Our target was a GYD domain-containing protein from Amycolatopsis.

Here is the target sequence: MPTYRVLVNGKFDHPDADTRARLMAGLDRHQAIGFTEDGLLTYSAHLGAFTFRVTLVGEEERDVLDEAELKVMELLDAKGYPYRDVAGKATCMDDIKIRRR

And here is the minibinder we started from: MSEYERGYFAIEDNVEVIAEDLFYAEYGPLNGSKANDKLFDKFRDRVEDALFKALFDYFNVKQ

Backbone model:
Amino acid sequence: MPTYRVLVNGKFDHPDADTRARLMAGLDRHQAIGFTEDGLLTYSAHLGAFTFRVTLVGEEERDVLDEAELKVMELLDAKGYPYRDVAGKATCMDDIKIRRR
Amino acid sequence: MSEYERGYFAIEDNVEVIAEDLFYAEYGPLNGSKANDKLFDKFRDRVEDALFKALFDYFNVKQ
Repeated sequence: MPTYRVLVNGKFDHPDADTRARLMAGLDRHQAIGFTEDGLLTYSAHLGAFTFRVTLVGEEERDVLDEAELKVMELLDAKGYPYRDVAGKATCMDDIKIRRR
Repeated sequence: MSEYERGYFAIEDNVEVIAEDLFYAEYGPLNGSKANDKLFDKFRDRVEDALFKALFDYFNVKQ
């Protein structure tokens, strides 16, 4: 089965003052970049947009996109971080040609 | 891993941070409005396209 790098973009959806404070408190833990099997959530001190990068195995691109989007939404839901505009794009590791979304 | 692949993955790893920092410098932070969100998305796509175009041109340019 092919391996994909999936990059999921999203935006924090009007986090309130308490949520913004929690995001800022976690900022140091969300500076890493790269793709891992568990996924890495990354955001800056702007607290506007986030990126989730995960390595997944699947037979179809749509399946890995759905899985990655679910993973980040579950992570954000568990922390109580509001989000909007979640959308992923996947690159198949066996194919060096760029896939545009 | 080839130099092309190294460049491709470097762009994938960094493009969103680069785009956000450039967007902030030009337009300020995201403010949550629909218009601002669309502007951010278009800006990010433009930065990504430019970075990948540079990569593709470099490795496909005839000497």

Every structure was computed, and every verdict on binding came from a prediction about the interface, not a measurement.

## Round 1: Glu20Tyr

Let's begin in the binder's first helix with Glu20Tyr. The glutamate hydrogen-bonded to the target's Ser44 and rested against its His46. This swap ranked far worse than the starting design, which remained the reference, our best design so far. The variant could not be placed reliably, so we can only guess that this particular sequence depended on the bond to Ser44.

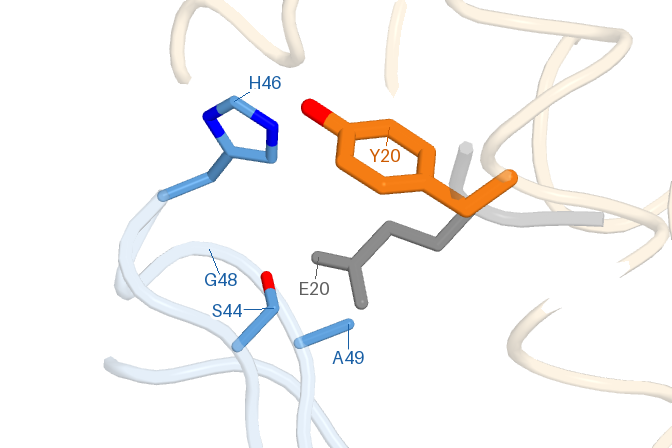
Glu20Tyr, with the old side chain gray, the new one orange, and target residues Ser44, His46, Gly48 and Ala49 blue. The close-ups each come from a single predicted structure, whose polar contacts are dashed; the description keeps to bonds found in a majority of the models.

## Round 2: Glu16His

One turn back along the helix came Glu16His. The glutamate touched the target's Leu7, hydrogen-bonded to its Asn9 and formed a salt bridge with its Lys89. The swap was predicted to boost binding and became the reference.

Histidine kept the Leu7 and Asn9 contacts and traded the salt bridge for packing against target Thr51, while binder Glu12 lost its backbone bond to target Arg53. A ring able to both pack and hydrogen-bond may have suited these strands better.

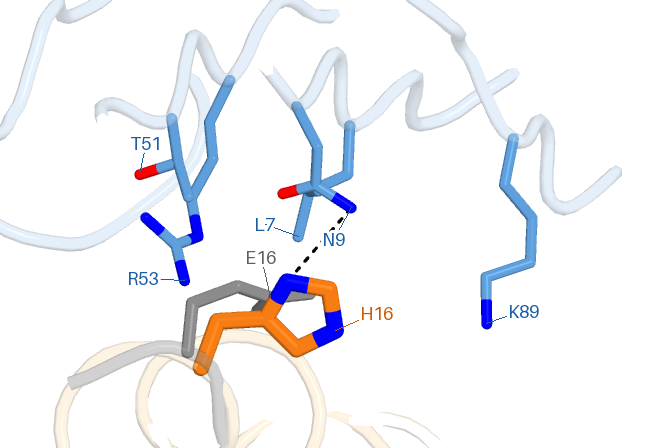
Glu16His among the target's Leu7, Asn9, Thr51 and Lys89.

## Round 3: Tyr8Val/Asp13Thr/Asp37Trp

Next came Tyr8Val/Asp13Thr/Asp37Trp. Binder Tyr8 lay against target Thr91 and Ile96, Asp13 paired with target Arg5, and Asp37 paired with target Arg84 while touching Lys11. The trio was predicted to be very damaging and was dropped. No dependable arrangement emerged. Removing two salt bridges and an aromatic ring could explain that, but we cannot single out one swap.

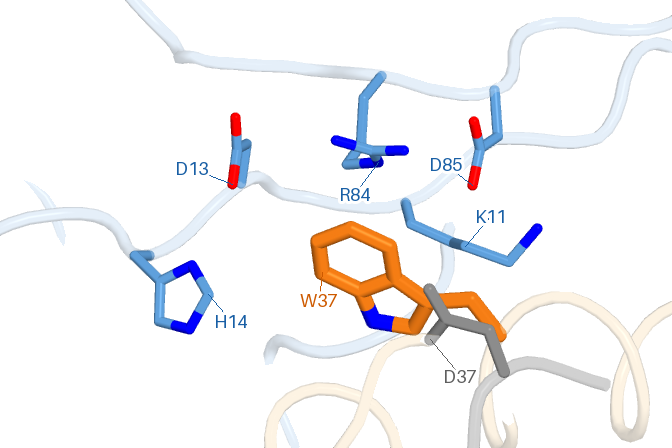
Asp37Trp near the target's Lys11, His14, Arg84 and Asp85.

## Round 4: Phe9Glu/Asp37Gln/Arg44Met

Now consider Phe9Glu/Asp37Gln/Arg44Met. Binder Phe9 nestled against target Arg5, Met93 and Ile96. Asp37 bridged to target Arg84 but sat near the like-charged Asp85, and binder Arg44 touched target Asn9, close to the positive Lys11.

The combination ranked far worse, leaving the reference alone, and its position on the target was uncertain. Perhaps losing a salt bridge and putting charge into a greasy contact outweighed any relief from repulsion.

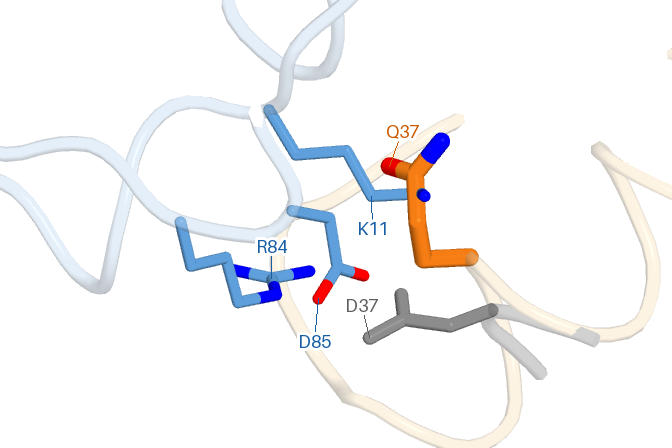
Asp37Gln, overlaid on the reference's pose, with target Lys11, Arg84 and Asp85.

## Round 5: Gln63Asn

Gln63Asn shortened the binder's last residue, which had no lasting contact with the target. It was predicted to be harmless, though no improvement, and was not kept. Asparagine found no partner either, presumably leaving the interface indifferent.

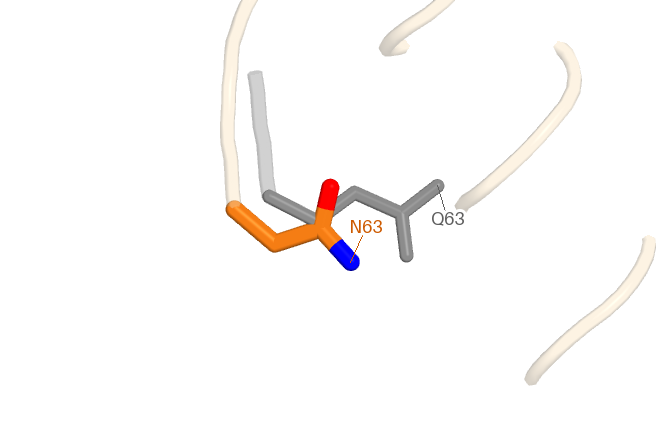
Gln63Asn, with no target residue near enough to draw.

## Round 6: Phe56Lys

In the binder's second helix, Phe56Lys replaced a ring that made no consistent target contact. The ranking hardly moved, and the reference stood. Lysine did not engage the target either, which probably explains the result. Binder Arg44 no longer sat near target Lys11, without evident benefit.

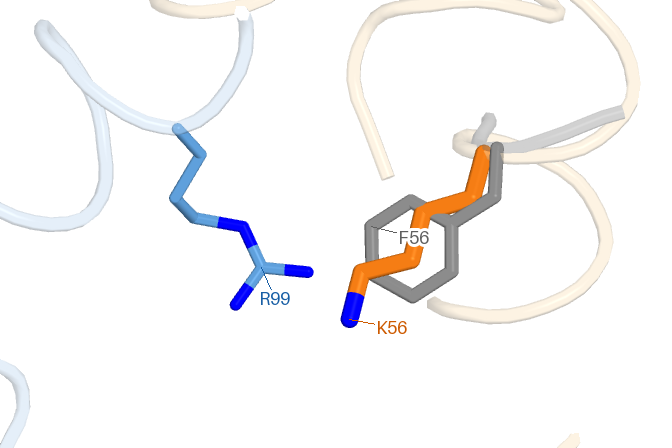
Phe56Lys, shown with the target's Arg99.

## Round 7: Phe59Gln

What about Phe59Gln? This binder residue used only its backbone, hydrogen-bonding to target Arg101. The swap was predicted to diminish binding and was set aside.

That bond disappeared and the binder shifted. Its Tyr8 left target Thr91 and Ile96 for Ile98, and its Glu5 moved from target Lys97 to Ile98. A side chain can apparently influence how a binder sits without touching the target itself.

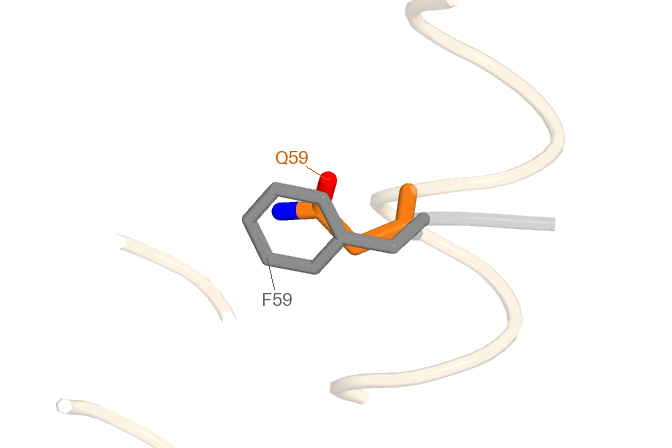
Phe59Gln, with the old binder overlaid on the new pose and no target residue near enough to draw.

## Round 8: Glu20Tyr

Glu20Tyr then returned, now in a binder carrying His16, where the glutamate merely grazed target Ala49 and Thr51. It was predicted to be helpful and joined the reference.

Tyrosine hydrogen-bonded to the backbone of target His46 and lay against His46, Gly48 and Ala49. The binder also shifted, taking its Tyr8 from target Thr91 and Ile96 to Ile98 and Arg100. Why the reversal from round 1? Plausibly the glutamate, already without its bond to target Ser44, now had little to lose.

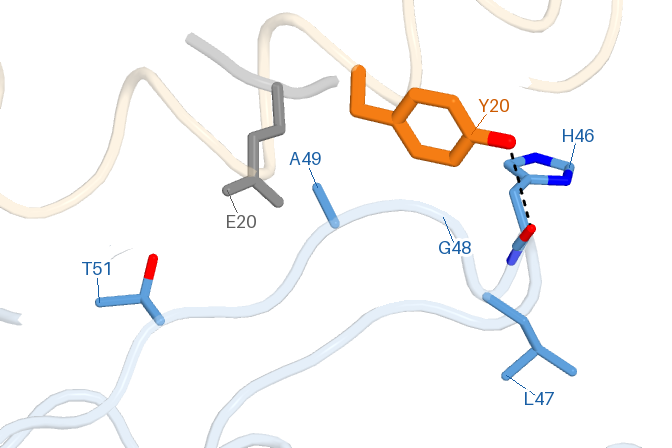
Glu20Tyr beside the target's His46, Gly48, Ala49 and Thr51.

## Round 9: Phe9Ser/Tyr24Asn/Gln63Glu

Phe9Ser/Tyr24Asn/Gln63Glu changed three widely spaced binder positions. Phe9 now sat against target Thr91, Ile96 and Ile98, Tyr24 leaned on target His46, and Gln63 brushed target Arg101. Together the swaps were predicted to be very harmful, and none was kept. The complex had no convincing geometry. Small polar groups probably could not replace two packing rings, though the three effects were not separated.

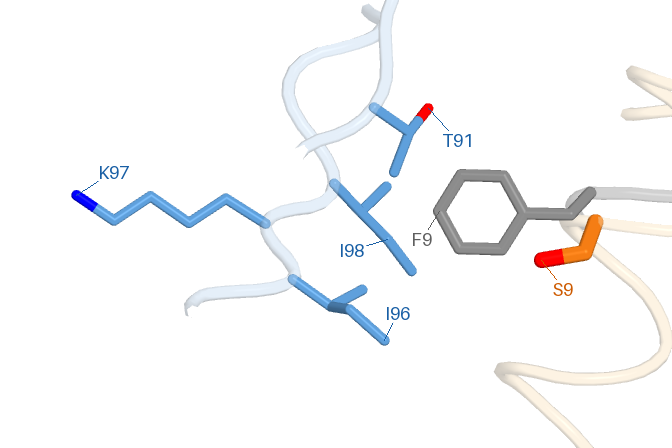
Phe9Ser, overlaid on the reference's pose, with target Thr91, Ile96 and Ile98.

## Round 10: Tyr20Phe

Tyr20Phe removed just a hydroxyl from the binder tyrosine that bonded to the backbone of target His46 and touched Gly48 and Ala49. It ranked far worse, so tyrosine stayed. The variant had no trustworthy placement. Since the ring remained, the hydroxyl's hydrogen bond likely helped to locate the helix on this target loop.

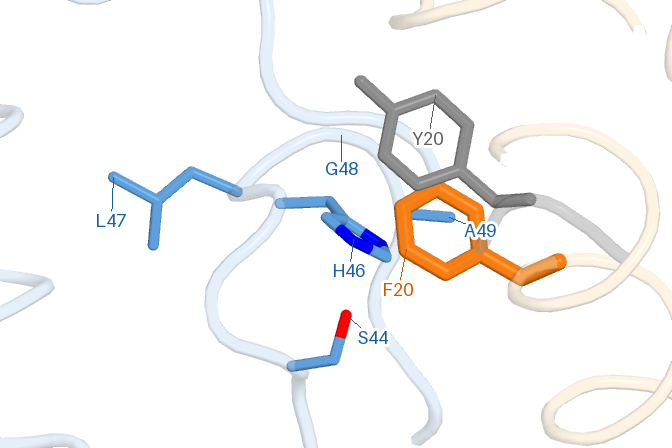
Tyr20Phe with the target's Ser44, His46, Gly48 and Ala49.

## Round 11: Asp21Thr

Next door, Asp21Thr replaced a binder aspartate that hydrogen-bonded to target Ser44 and touched His46. This was predicted to diminish binding sharply and was discarded. No clear binding mode survived. Threonine can hydrogen-bond too, but its neutral, branched side chain may have been a poor substitute for a carboxylate.

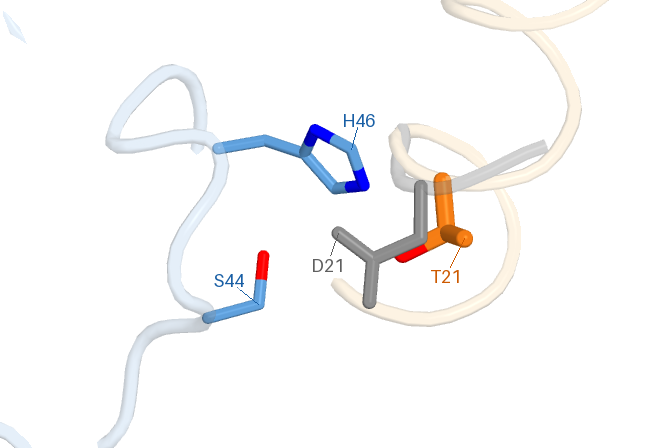
Asp21Thr next to the target's Ser44 and His46.

## Round 12: Asp21Ser

Asp21Ser put an unbranched side chain in place of that same partner of target Ser44 and His46. It too ranked far worse, and aspartate remained. Again the binder could not be positioned with confidence. Branching alone therefore seems an unlikely explanation, and both results pointed toward the carboxylate's charge or reach.

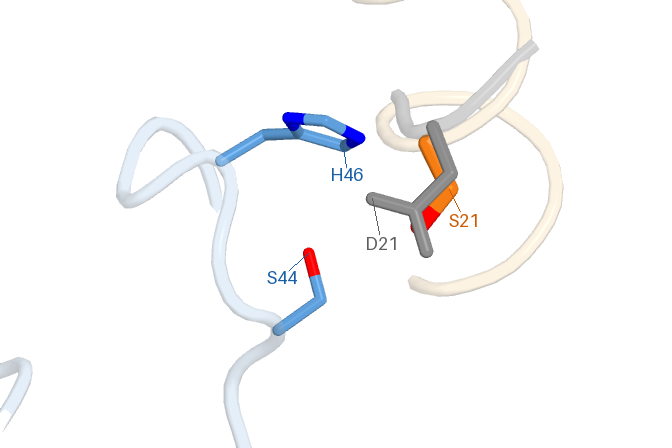
Asp21Ser, overlaid on the reference's pose, with target Ser44 and His46.

## Round 13: Phe9Leu/Phe52Ile/Gln63Asn

That brings us to Phe9Leu/Phe52Ile/Gln63Asn. Binder Phe9 contacted target Thr91, Ile96 and Ile98, Phe52 rested on target Arg100, and Gln63 skimmed target Arg101. The set was predicted to be tolerated, without displacing the reference.

Leu9 kept only Ile96, the other two made no stable contact, and binder Tyr8 and Glu48 let go of target Arg100. The contacts do not explain why these losses cost so little.

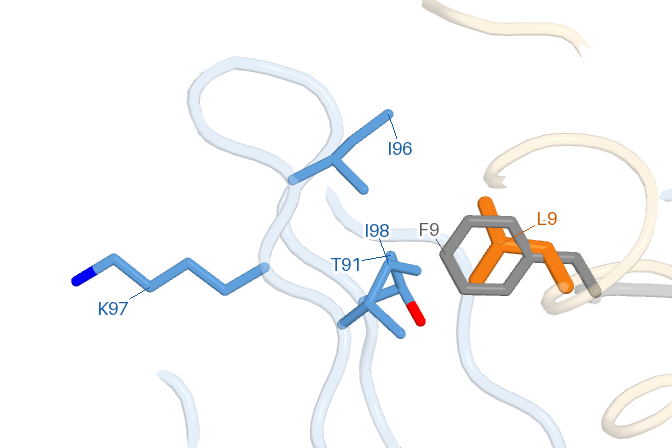
Phe9Leu near the target's Thr91, Ile96 and Ile98.

## Round 14: Phe40Leu

Phe40Leu altered a residue in the binder's second helix that pressed against target Lys11. The swap was predicted to be severely damaging and went no further.

Leucine made only glancing contact with target Lys11 and Ala49. The binder moved, and its Tyr8 slid from target Ile98 and Arg100 back to Thr91 and Ile96. A broad ring against lysine's hydrocarbon stem may have braced the whole arrangement.

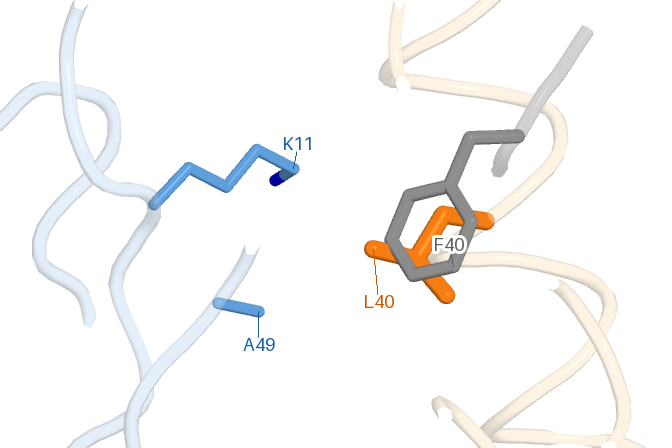
Phe40Leu with the target's Lys11 and Ala49.

## Round 15: Val17Ile/Phe52Ile/Phe56Lys

Now take Val17Ile/Phe52Ile/Phe56Lys. Binder Val17 touched target Phe50, Phe52 touched target Arg100, and Phe56 had no regular partner. The combination was predicted to be advantageous, and all three swaps entered the reference.

Ile17 reached target Thr42, Tyr43, Ser44 and Ala49 as well as Phe50. Ile52 lay against target Arg101, whose backbone accepted a hydrogen bond from Lys56, while binder Tyr8 released target Arg100. Isoleucine's extra carbon may have filled space over the strands, and the hold on the target's tail may have helped too. None of these swaps was tried alone on this reference, so the credit stays shared.

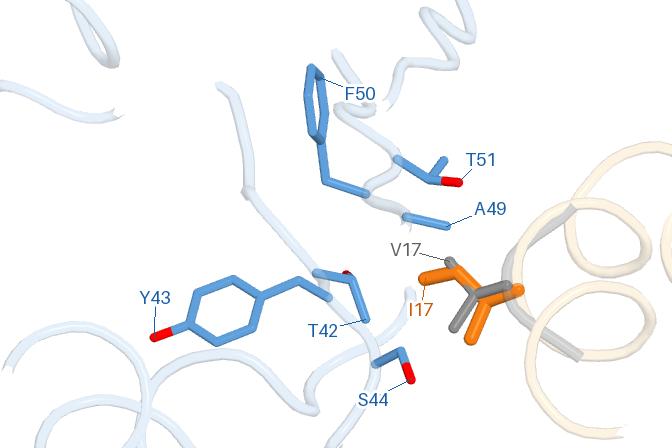
Val17Ile among the target's Thr42, Tyr43, Ser44, Ala49 and Phe50.

## Round 16: Phe9Leu

Phe9Leu then came by itself, replacing the binder ring that met target Thr91, Ile96 and Ile98. It ranked about level with the reference, which kept phenylalanine. Leucine lost Thr91 but held both isoleucines, suggesting that hydrophobic bulk mattered more here than aromaticity.

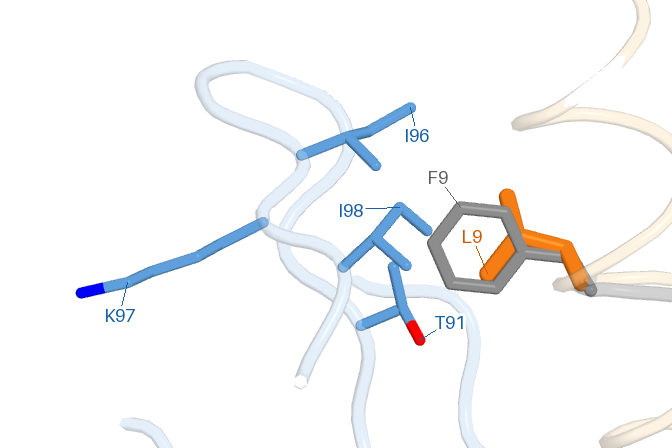
Phe9Leu alongside the target's Thr91, Ile96, Lys97 and Ile98.

## Round 17: His16Glu

His16Glu restored the binder's original residue. By now the histidine lay against target Asn9 and hydrogen-bonded to the backbone of target Gly10. The reversal was predicted to be very harmful, and histidine stayed.

Glutamate still touched Asn9 but lacked the backbone bond, and binder Phe9 lost target Thr91. One possible reason is that histidine can donate a hydrogen bond, which a charged glutamate cannot.

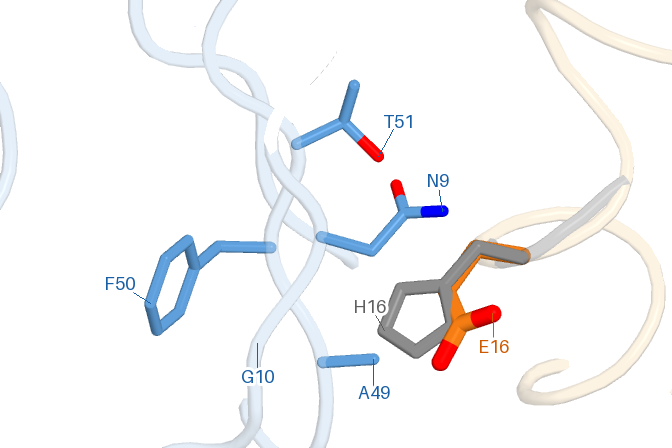
His16Glu with the target's Asn9, Gly10, Ala49, Phe50 and Thr51.

## What the predictions favor

The best design was the reference from round 15, carrying Glu16His/Val17Ile/Glu20Tyr/Phe52Ile/Phe56Lys. It ranked far better than the start, and its interface was predicted with confidence.

Here is its sequence: MSEYERGYFAIEDNVHIIAYDLFYAEYGPLNGSKANDKLFDKFRDRVEDALIKALKDYFNVKQ

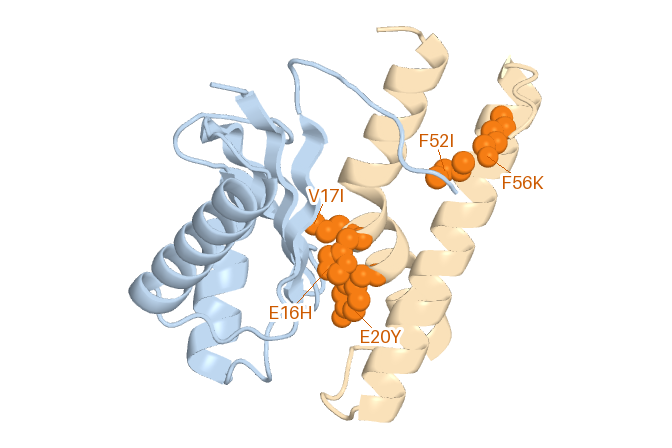
The whole final complex, with the target pale blue, the binder pale orange and side chains that differ from the start as orange spheres.

So what should you take home? On the binder's first helix, the predictions favored histidine at 16 against target Asn9 and Gly10, tyrosine at 20 on the target's His46 loop, and aspartate at 21 bonded to target Ser44. The tyrosine helped only once His16 was present, and in the final model it kept its packing but not its hydrogen bond. Binder position 9 accepted phenylalanine or leucine against target Ile96 and Ile98.

On the second helix, they favored phenylalanine at 40 against target Lys11. Ile52 and Lys56, both at target Arg101, were favored as a package with the first helix's Ile17. Binder acids also met the target's positive charges, Asp37 with Arg84, Asp41 with Lys11, and Glu48 and Asp49 with Arg101, although none was tested alone.

In a design like this, the predictions argued against glutamate at binder position 16, phenylalanine at 20, serine or threonine at 21, leucine at 40 and glutamine at 59, and against combinations that made position 9 polar. Several of those look like gentle changes, so judge each swap by its partners in the current pose.